# A nanobody against a bacterial hydrolase

The target is a bacterial hydrolase: MPKPPRRLEKNSIALVVIDIQQLFRPLIHEADLVIANASRLIRFADKLDIPILLTEHYPQKLGPTVTELSDLIPRVEPIEKISFSCAGDHHFMSRLKSTHREQVVLCGIETHVCVYQTARDLLEEGYQVVVAADAVSSRQVSNRNLGLAYMRDIGVQVMTSEMSFFELLRIARTDDFRTVADILKENPRPGRASPSPASRKAGA

The starting nanobody, numbered sequentially rather than by an antibody scheme: DVQLQASGGGSVQAGGSLRLSCVASQNISSFYALGWYRQVPGSQRERVALINNDFIQYAGSVEGRFTISRDNAKNSIYLQMNNLKPEDSAVYYCRAKSESPYWGQGTQVTVSS

Computed backbone of the complex, before any changes:
């Protein structure tokens, strides 16, 4: 029987937030749920000093990262790319290697394009790769579902955001657990839209 | 080789207003992203206001108080800062981006209580 992968460890993990951009938002299945769970992942990572990488695909055309997420990490500059895989961008790979982290949690859009290709490339680079299944999506549900299934088949660990939180914490009532307790109490659900702050357009 | 010259900083009492200006050495319509960032010594630089194509965004801490604008004819970017608070004290940098980011030299804003 093959051994299970290593558990996620706070000091071994980085969070990668992929292409959650303004012009994708209206096109993506359950975009508000993706944003809510990505927000939880970002806040969890920030509170526990886990490195966060943020990407934007061709933001000249697709606009900036949605306000709900960019507001949480004003100190994180997006890495702009035109490659579908984040690993196809030299600045992304240099930044990721500089974290000295062996484990990566991915969230973002689209599951079957940028998320999938990034996950595949990072596996080939020797990373342990997790995808947060409740924090990824695609324009079509079938592409999200097949993307997640194929990532599992090639060795990506498919988890919910909450699975990753509790695996990182291990033990209740620690200082780390108390630091993120309010995040753990949140329960985002499909079909429950949270109003997003409207982004302002220049001259719109 | 783009140069950005930031100005308009100064000292003001809490509740006051300042207007920052940033003049670019070339046509600002060639940049898809224009913004203002700020930095307190010992801290990382943080995004304050952004124009990205037609989208305008603000950090939550300044929303409703600050307004970013542009004047293409004057190659200028502005930040109107109202109802200033002591926590707004920082060096403010303008930024213009196309393929690469270009930064202004910064202008100091000091808000006294």
């Amino acid at each position: 029987m093959p051994k299970p992968p290593r558990r996620l460890e706070k000091n071994s993990i980085a969070l990668v937030v992929i292409d959650i951009q303004q012009l994708f938002r209206p096109l993506i299945h359950e975009a508000d749920l993706v944003i809510a769970n990505a927000s939880r992942l970002i806040r969890f990572a920030d509170k526990l000093d886990i490195p966060i990488l943020l990407t934007e695909h061709y933001p000249q055309k697709l606009g900036p990262t949605v306000t709900e997420l960019s507001d949480l990490i004003p100190r994180v500059e997006p890495i702009e790319k035109i490659s579908f895989s984040c690993a196809g961008d030299h600045h992304f790979m240099s930044r990721l290697k500089s974290t000295h982290r062996e484990q990566v949690v991915l969230c973002g859009i689209e599951t079957h394009v940028c998320v999938y290709q990034t996950a595949r490339d990072l596996l080939e680079e020797g990373y342990q790769v997790v995808v947060a299944a409740d924090a990824v999506s695609s324009r079509q549900v079938s592409n999200r579902n097949l993307g997640l299934a194929y990532m599992r088949d090639i060795g990506v660990q498919v988890m919910t955001s909450e699975m990753s939180f509790f695996e990182l914490l291990r033990i209740a009532r620690t200082d780390d657990f108390r630091t993120v307790a309010d995040i753990l109490k949140e329960n985002p659900r499909p079909g429950r839209a949270s109003p997003s702050p409207a982004s302002r357009k220049a001259g719109a | 080789d783009v140069q950005l010259q930031a100005s308009g900083g100064g000292s003001v009492q809490a509740g006051g207003s300042l207007r920052l200006s940033c003049v670019a050495s070339q046509n600002i319509s060639s940049f898809y992203a224009l913004g203002w960032y700020r930095q307190v010594p010992g801290s990382q630089r943080e995004r304050v206001a952004l124009i990205n194509n037609d989208f305008i965004q603000y950090a939550g801490s300044v929303e409703g108080r600050f307004t970013i604008s542009r004047d293409n004819a004057k190659n200028s970017i502005y930040l109107q800062m109202n109802n200033l608070k002591p926590e707004d004290s920082a060096v403010y940098y303008c930024r213009a981006k196309s393929e690469s980011p270009y930064w202004g030299q910064g202008t100091q804003v000091t808000v006294s209580s």

Every structure and change in binding described here is a prediction, not a measurement.

## CDR2 and the residues facing target Glu80

The first mutant carries N52L, at a CDR2 asparagine that rests against target Pro64. Predicted binding is improved, and this becomes the parent, the design on which further swaps are made and judged. The nanobody shifts, with Leu52 reaching target Pro59 and Gln60 as well as Pro64, and Leu50 also meeting Pro64. A nonpolar side chain probably suits these proline rings better than an amide does.

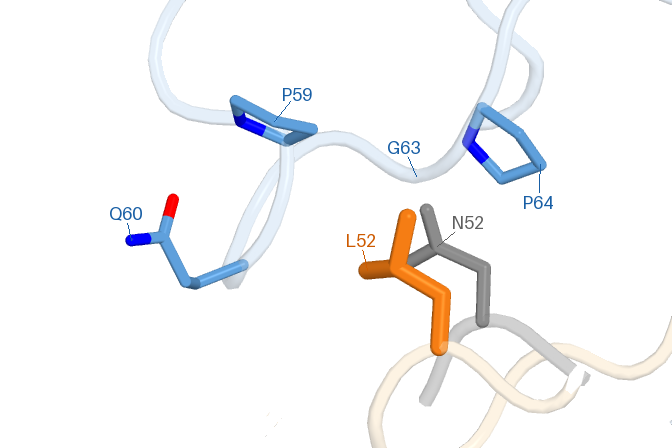
N52L beside target Pro59, Gln60 and Pro64, with the old side chain gray, the new one orange and target residues blue. Only one of the repeated predictions is pictured each time, with dashes for its possible hydrogen bonds; the text counts only contacts that most of the models share.

S30R changes a CDR1 serine with no lasting target contact, while L52Y replaces the new leucine. Predicted binding is sharply reduced. Arg30 finds no steady partner, Tyr52 loses target Gln60, and in the shifted pose nanobody Tyr37 no longer hydrogen-bonds to target Glu77. The ring may be too bulky, though the swaps are not tested separately.

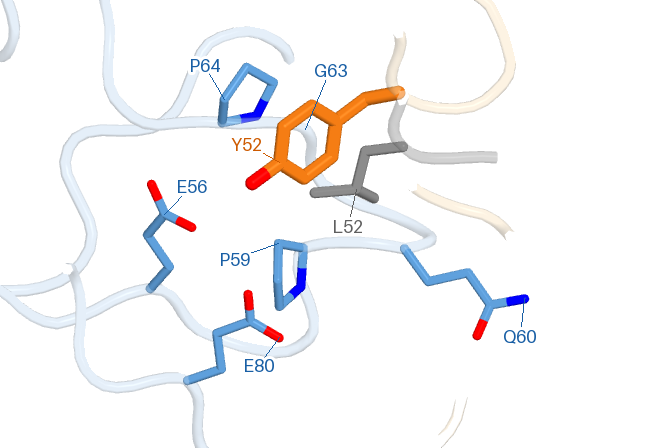
L52Y near target Pro59, Gln60 and Pro64.

Y32F and K97A alter two partners of target Glu80: CDR1 Tyr32, which hydrogen-bonds to it and touches target Gln60, and CDR3 Lys97, which forms a salt bridge. Together they greatly reduce predicted binding, and no reliable pose emerges. Removing both hydroxyl and charge plausibly leaves the carboxylate unsatisfied.

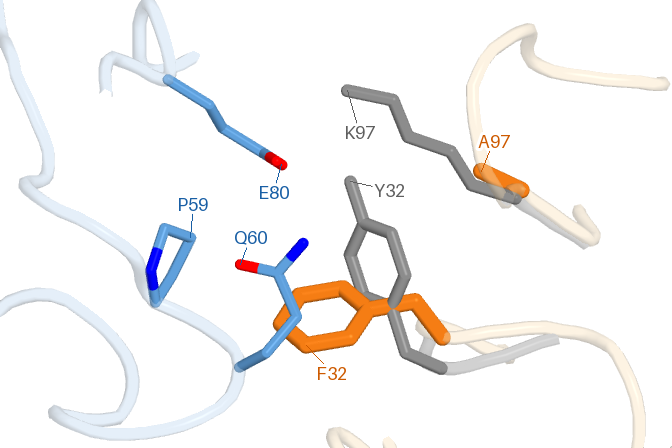
Y32F and K97A overlaid on the parent's pose, by target Gln60 and Glu80.

In CDR2, D54G removes an aspartate with no steady partner, and F55W enlarges a ring lying against target Gln22, Leu62, Gly63 and Pro64. Predicted binding is improved, and both swaps join N52L in the parent. Trp55 trades target Leu62 for Leu23 and Lys201, while Gly54 only brushes the target's tail. The broader indole may cover this patch better, but this mutant alone cannot assign the credit.

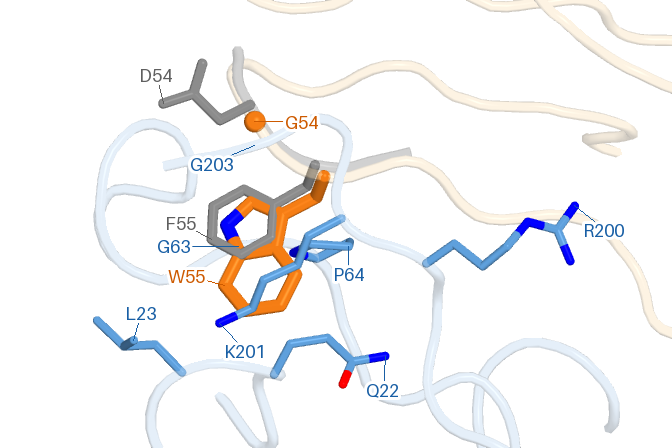
F55W and D54G with target Gln22, Leu23, Pro64 and Lys201.

K97L puts leucine in place of the lysine that lies along target Glu80 and pairs with its charge. The result is a large reduction in predicted binding. The complex cannot be modelled with confidence, but loss of the salt bridge is the likely cause.

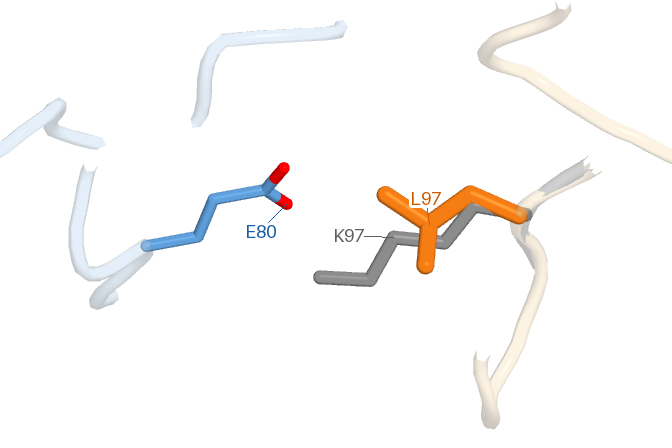
K97L overlaid on the parent's pose, next to target Glu80.

## The aromatic side chains of CDR1 and CDR2

Y58S trims a CDR2 tyrosine that only grazes target Thr67 and Asp71. Predicted binding is essentially unchanged, and the parent keeps Tyr58. Serine grazes the same residues, so the ring seems to contribute little.

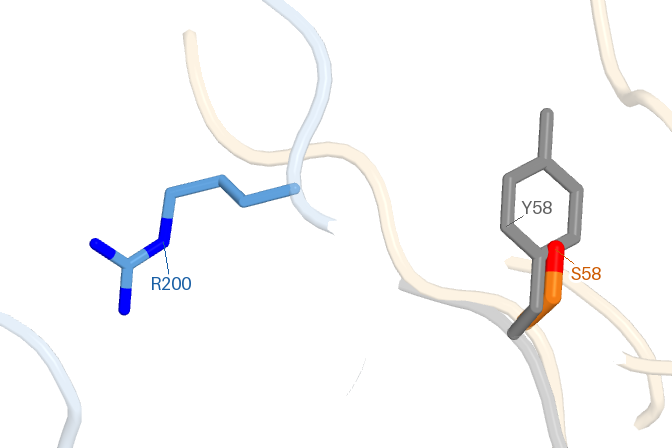
Y58S shown with target Arg200.

W55T exchanges the indole spread over target Gln22, Leu23, Gly63, Pro64 and Lys201 for a small, branched side chain. Predicted binding is much reduced. Thr55 just skims Gln22 and Pro64, apparently too short to cover the patch.

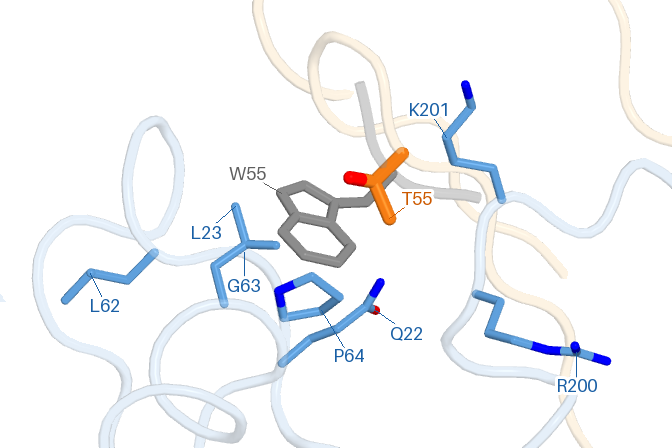
W55T facing target Gln22, Leu23, Gly63 and Pro64.

Y32Q replaces the tyrosine that leans on target Gln60 and hydrogen-bonds to Glu80. Here predicted binding is reduced. Gln32 makes a hydrogen bond to Gln60 but misses Glu80, and nanobody Lys97 sits less snugly against that glutamate. Tyrosine's reach to Glu80 appears to be worth more than the new bond.

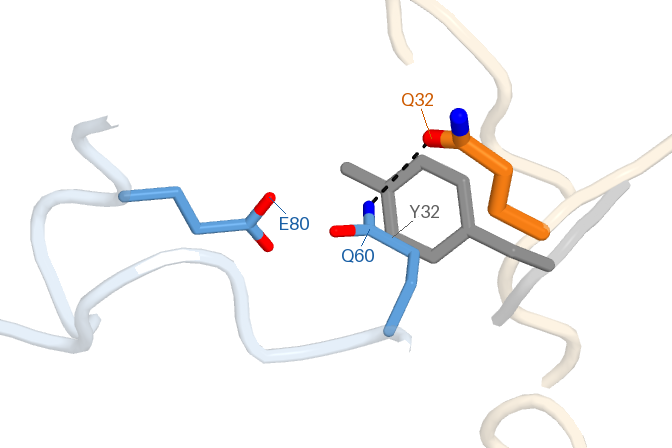
Y32Q with target Gln60 and Glu80.

W55F returns the tryptophan on the target's Leu23 and Pro64 patch to phenylalanine, leaving Gly54 in place. This reduces predicted binding, though less than threonine does. Phe55 holds target Gln22, Gly63 and Pro64 but not Leu23 or Lys201. The tryptophan therefore helps in its own right, probably through its larger surface.

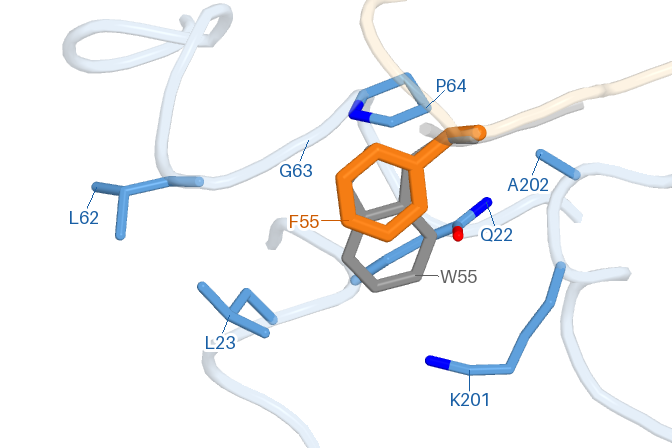
W55F beside target Gln22, Leu23, Pro64 and Lys201.

## Around target Pro59, Pro64 and Glu77

L52I reshapes the leucine, which in this parent touches target Pro59, and R95Y replaces a CDR3 arginine salt-bridged to target Glu77. Predicted binding is strongly reduced. Ile52 contacts Pro64 instead, Tyr95 scarcely reaches Glu77, and nanobody Gln57 loses its hydrogen bond to target Thr67. The missing salt bridge is an obvious suspect, but the altered branching could matter too.

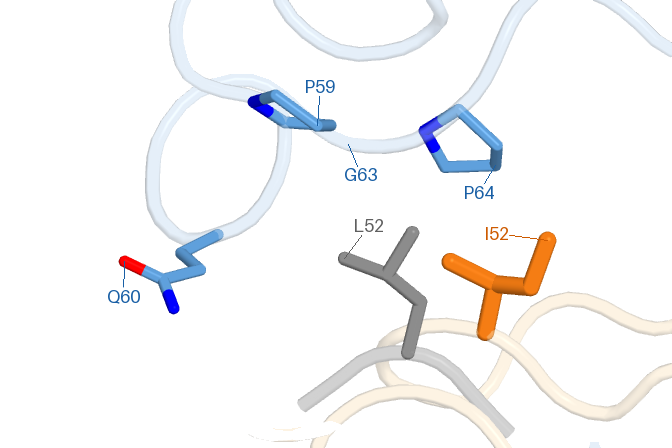
L52I near target Pro59, Gln60 and Pro64.

W55E puts an acid where the indole covers target Leu23 and Pro64, and Y58F removes the hydroxyl from the tyrosine at the edge of target Thr67 and Asp71. Predicted binding is greatly reduced, with no trustworthy pose to inspect. Since position 58 tolerates serine, the likelier cause is a charge replacing a large ring on a mostly nonpolar patch.

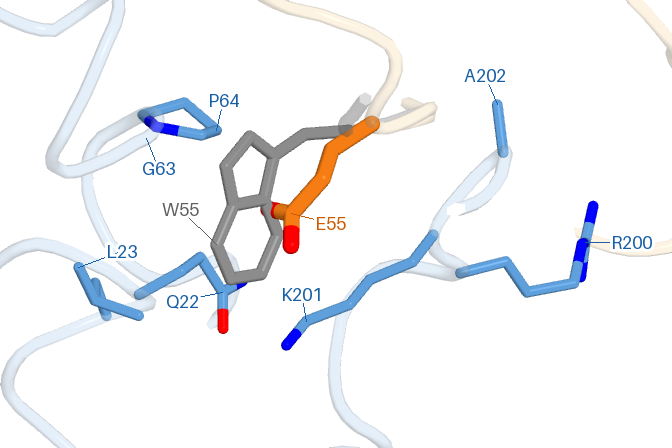
W55E overlaid on the parent's pose, by target Gln22, Leu23 and Pro64.

Q57Y changes a CDR2 glutamine that lies against target Pro64 and hydrogen-bonds to Thr67 and the backbone of Thr65. A large reduction in predicted binding follows. Tyr57 touches target Gln22 and Pro64 without making those bonds, and nanobody Trp55 loses Gln22, Gly63 and Pro64. The two rings seem to compete for the same surface.

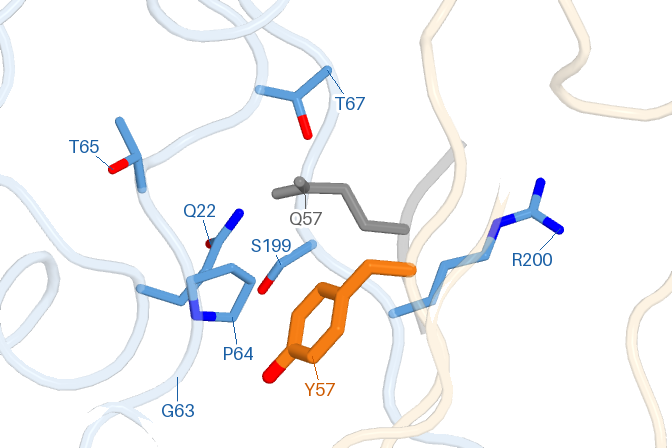
Q57Y among target Gln22, Pro64, Thr65 and Thr67.

L52W substitutes an indole for the leucine on target Pro59. Predicted binding is markedly reduced. Trp52 itself contacts target Leu23, Gln60 and Leu62 through Pro64, and hydrogen-bonds to the Pro59 backbone. However, nanobody Tyr32, Tyr37 and Trp55 lose interactions with target Glu80, Glu77 and Gln22, respectively. Making room for the ring probably costs more elsewhere than it gains locally.

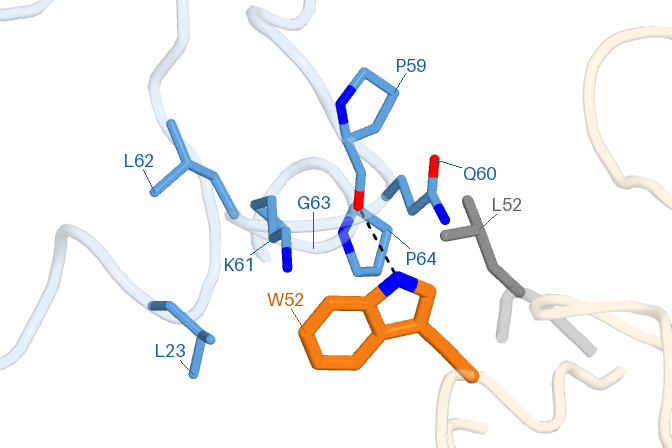
L52W against target Leu23 and the stretch from Pro59 to Pro64.

## The target's acidic side chains

G54W adds a ring at the glycine that brushes target Lys201 and Ala202, and K97R exchanges the lysine paired with target Glu80 for arginine. The pair reduces predicted binding substantially. Arg97 keeps the salt bridge and Trp54 makes only glancing contact with target Gln60 and Ala202, so the contacts do not explain the loss.

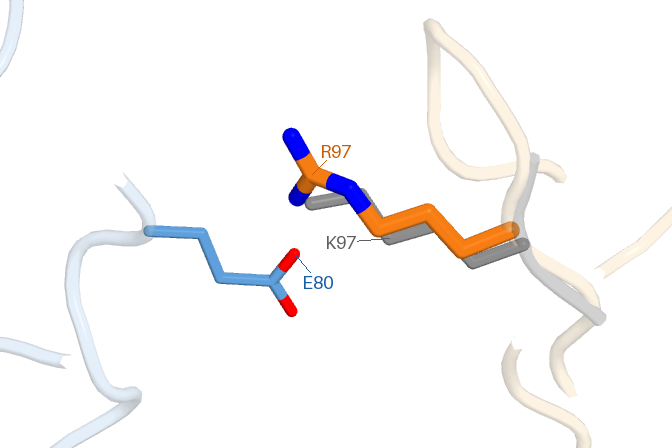
K97R next to target Glu80.

A59H enlarges a CDR2 alanine that hardly reaches target Asp71. Predicted binding is improved, and the swap enters the parent. His59 sits against target Asp71 and Pro74 and hydrogen-bonds to the Asp71 backbone, while nanobody Glu46 gains contact with target Arg75. Histidine appears to extend the interface without displacing its neighbours.

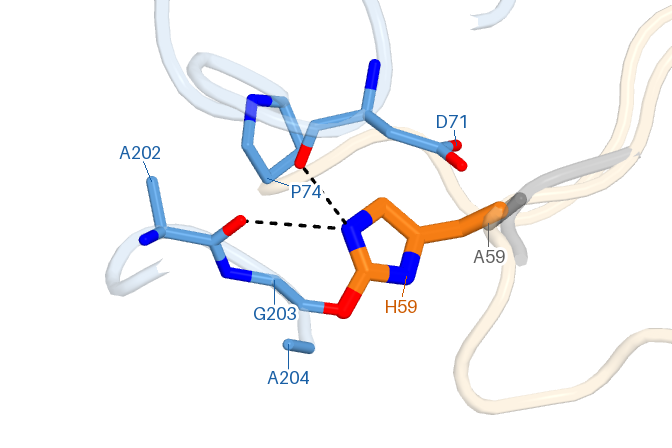
A59H beside target Asp71 and Pro74.

Y32A truncates the tyrosine spanning target Gln60 and Glu80, and L52K puts a charge where leucine now touches target Pro59 and Pro64. Predicted binding is heavily reduced. Ala32 has no steady partner, and Lys52 forms salt bridges with target Glu56 and Glu80. The pose shifts, costing nanobody Tyr37 its bond to target Glu77 and nanobody Glu46 its contacts with target Pro74 and Arg75. The new charge pairs apparently cannot make up for these losses, although neither swap can be blamed alone.

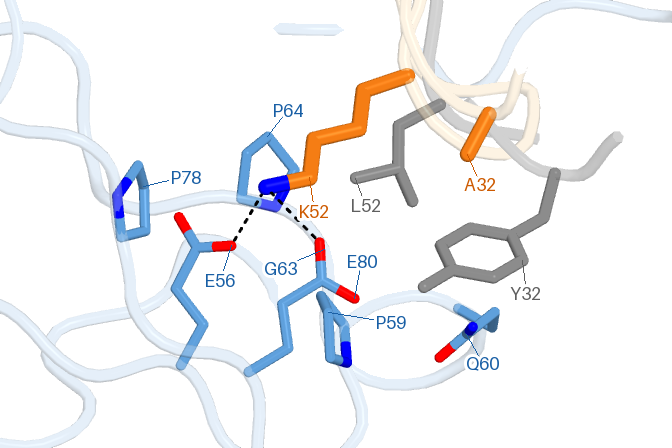
L52K and Y32A with target Glu56, Pro59, Gln60 and Glu80.

## The whole interface

The best design carries N52L, D54G, F55W and A59H: DVQLQASGGGSVQAGGSLRLSCVASQNISSFYALGWYRQVPGSQRERVALILNGWIQYHGSVEGRFTISRDNAKNSIYLQMNNLKPEDSAVYYCRAKSESPYWGQGTQVTVSS

Its predicted binding is greatly improved over the start, and its interface is modelled with confidence.

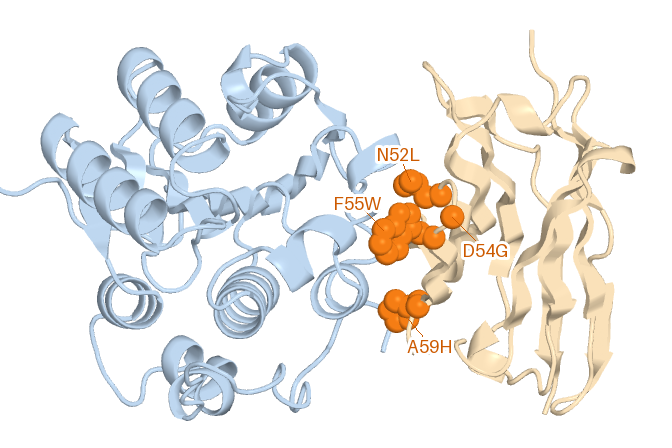
The final complex, with the target pale blue, the nanobody pale orange and side chains that differ from the start as orange spheres.

The predictions favor a nanobody that covers the target's Pro59, Pro64 and Leu23 with nonpolar side chains of matched size: leucine at position 52 and tryptophan at 55. Around these they favor polar partners, with Gln57 bonded to target Thr65 and Thr67, His59 against Asp71 and Pro74, and Tyr32 and Lys97 holding Glu80. Nanobody Arg95 and Tyr37 at target Glu77 look worth keeping, as does Gly54, though none is tested alone. Position 58 tolerates a much smaller residue.

They disfavor large rings at 52 or 57, smaller side chains at 55, probably a charge at 52 or 55, and swaps that take a partner away from target Glu80. New contacts tend to help predicted binding when the key existing ones survive.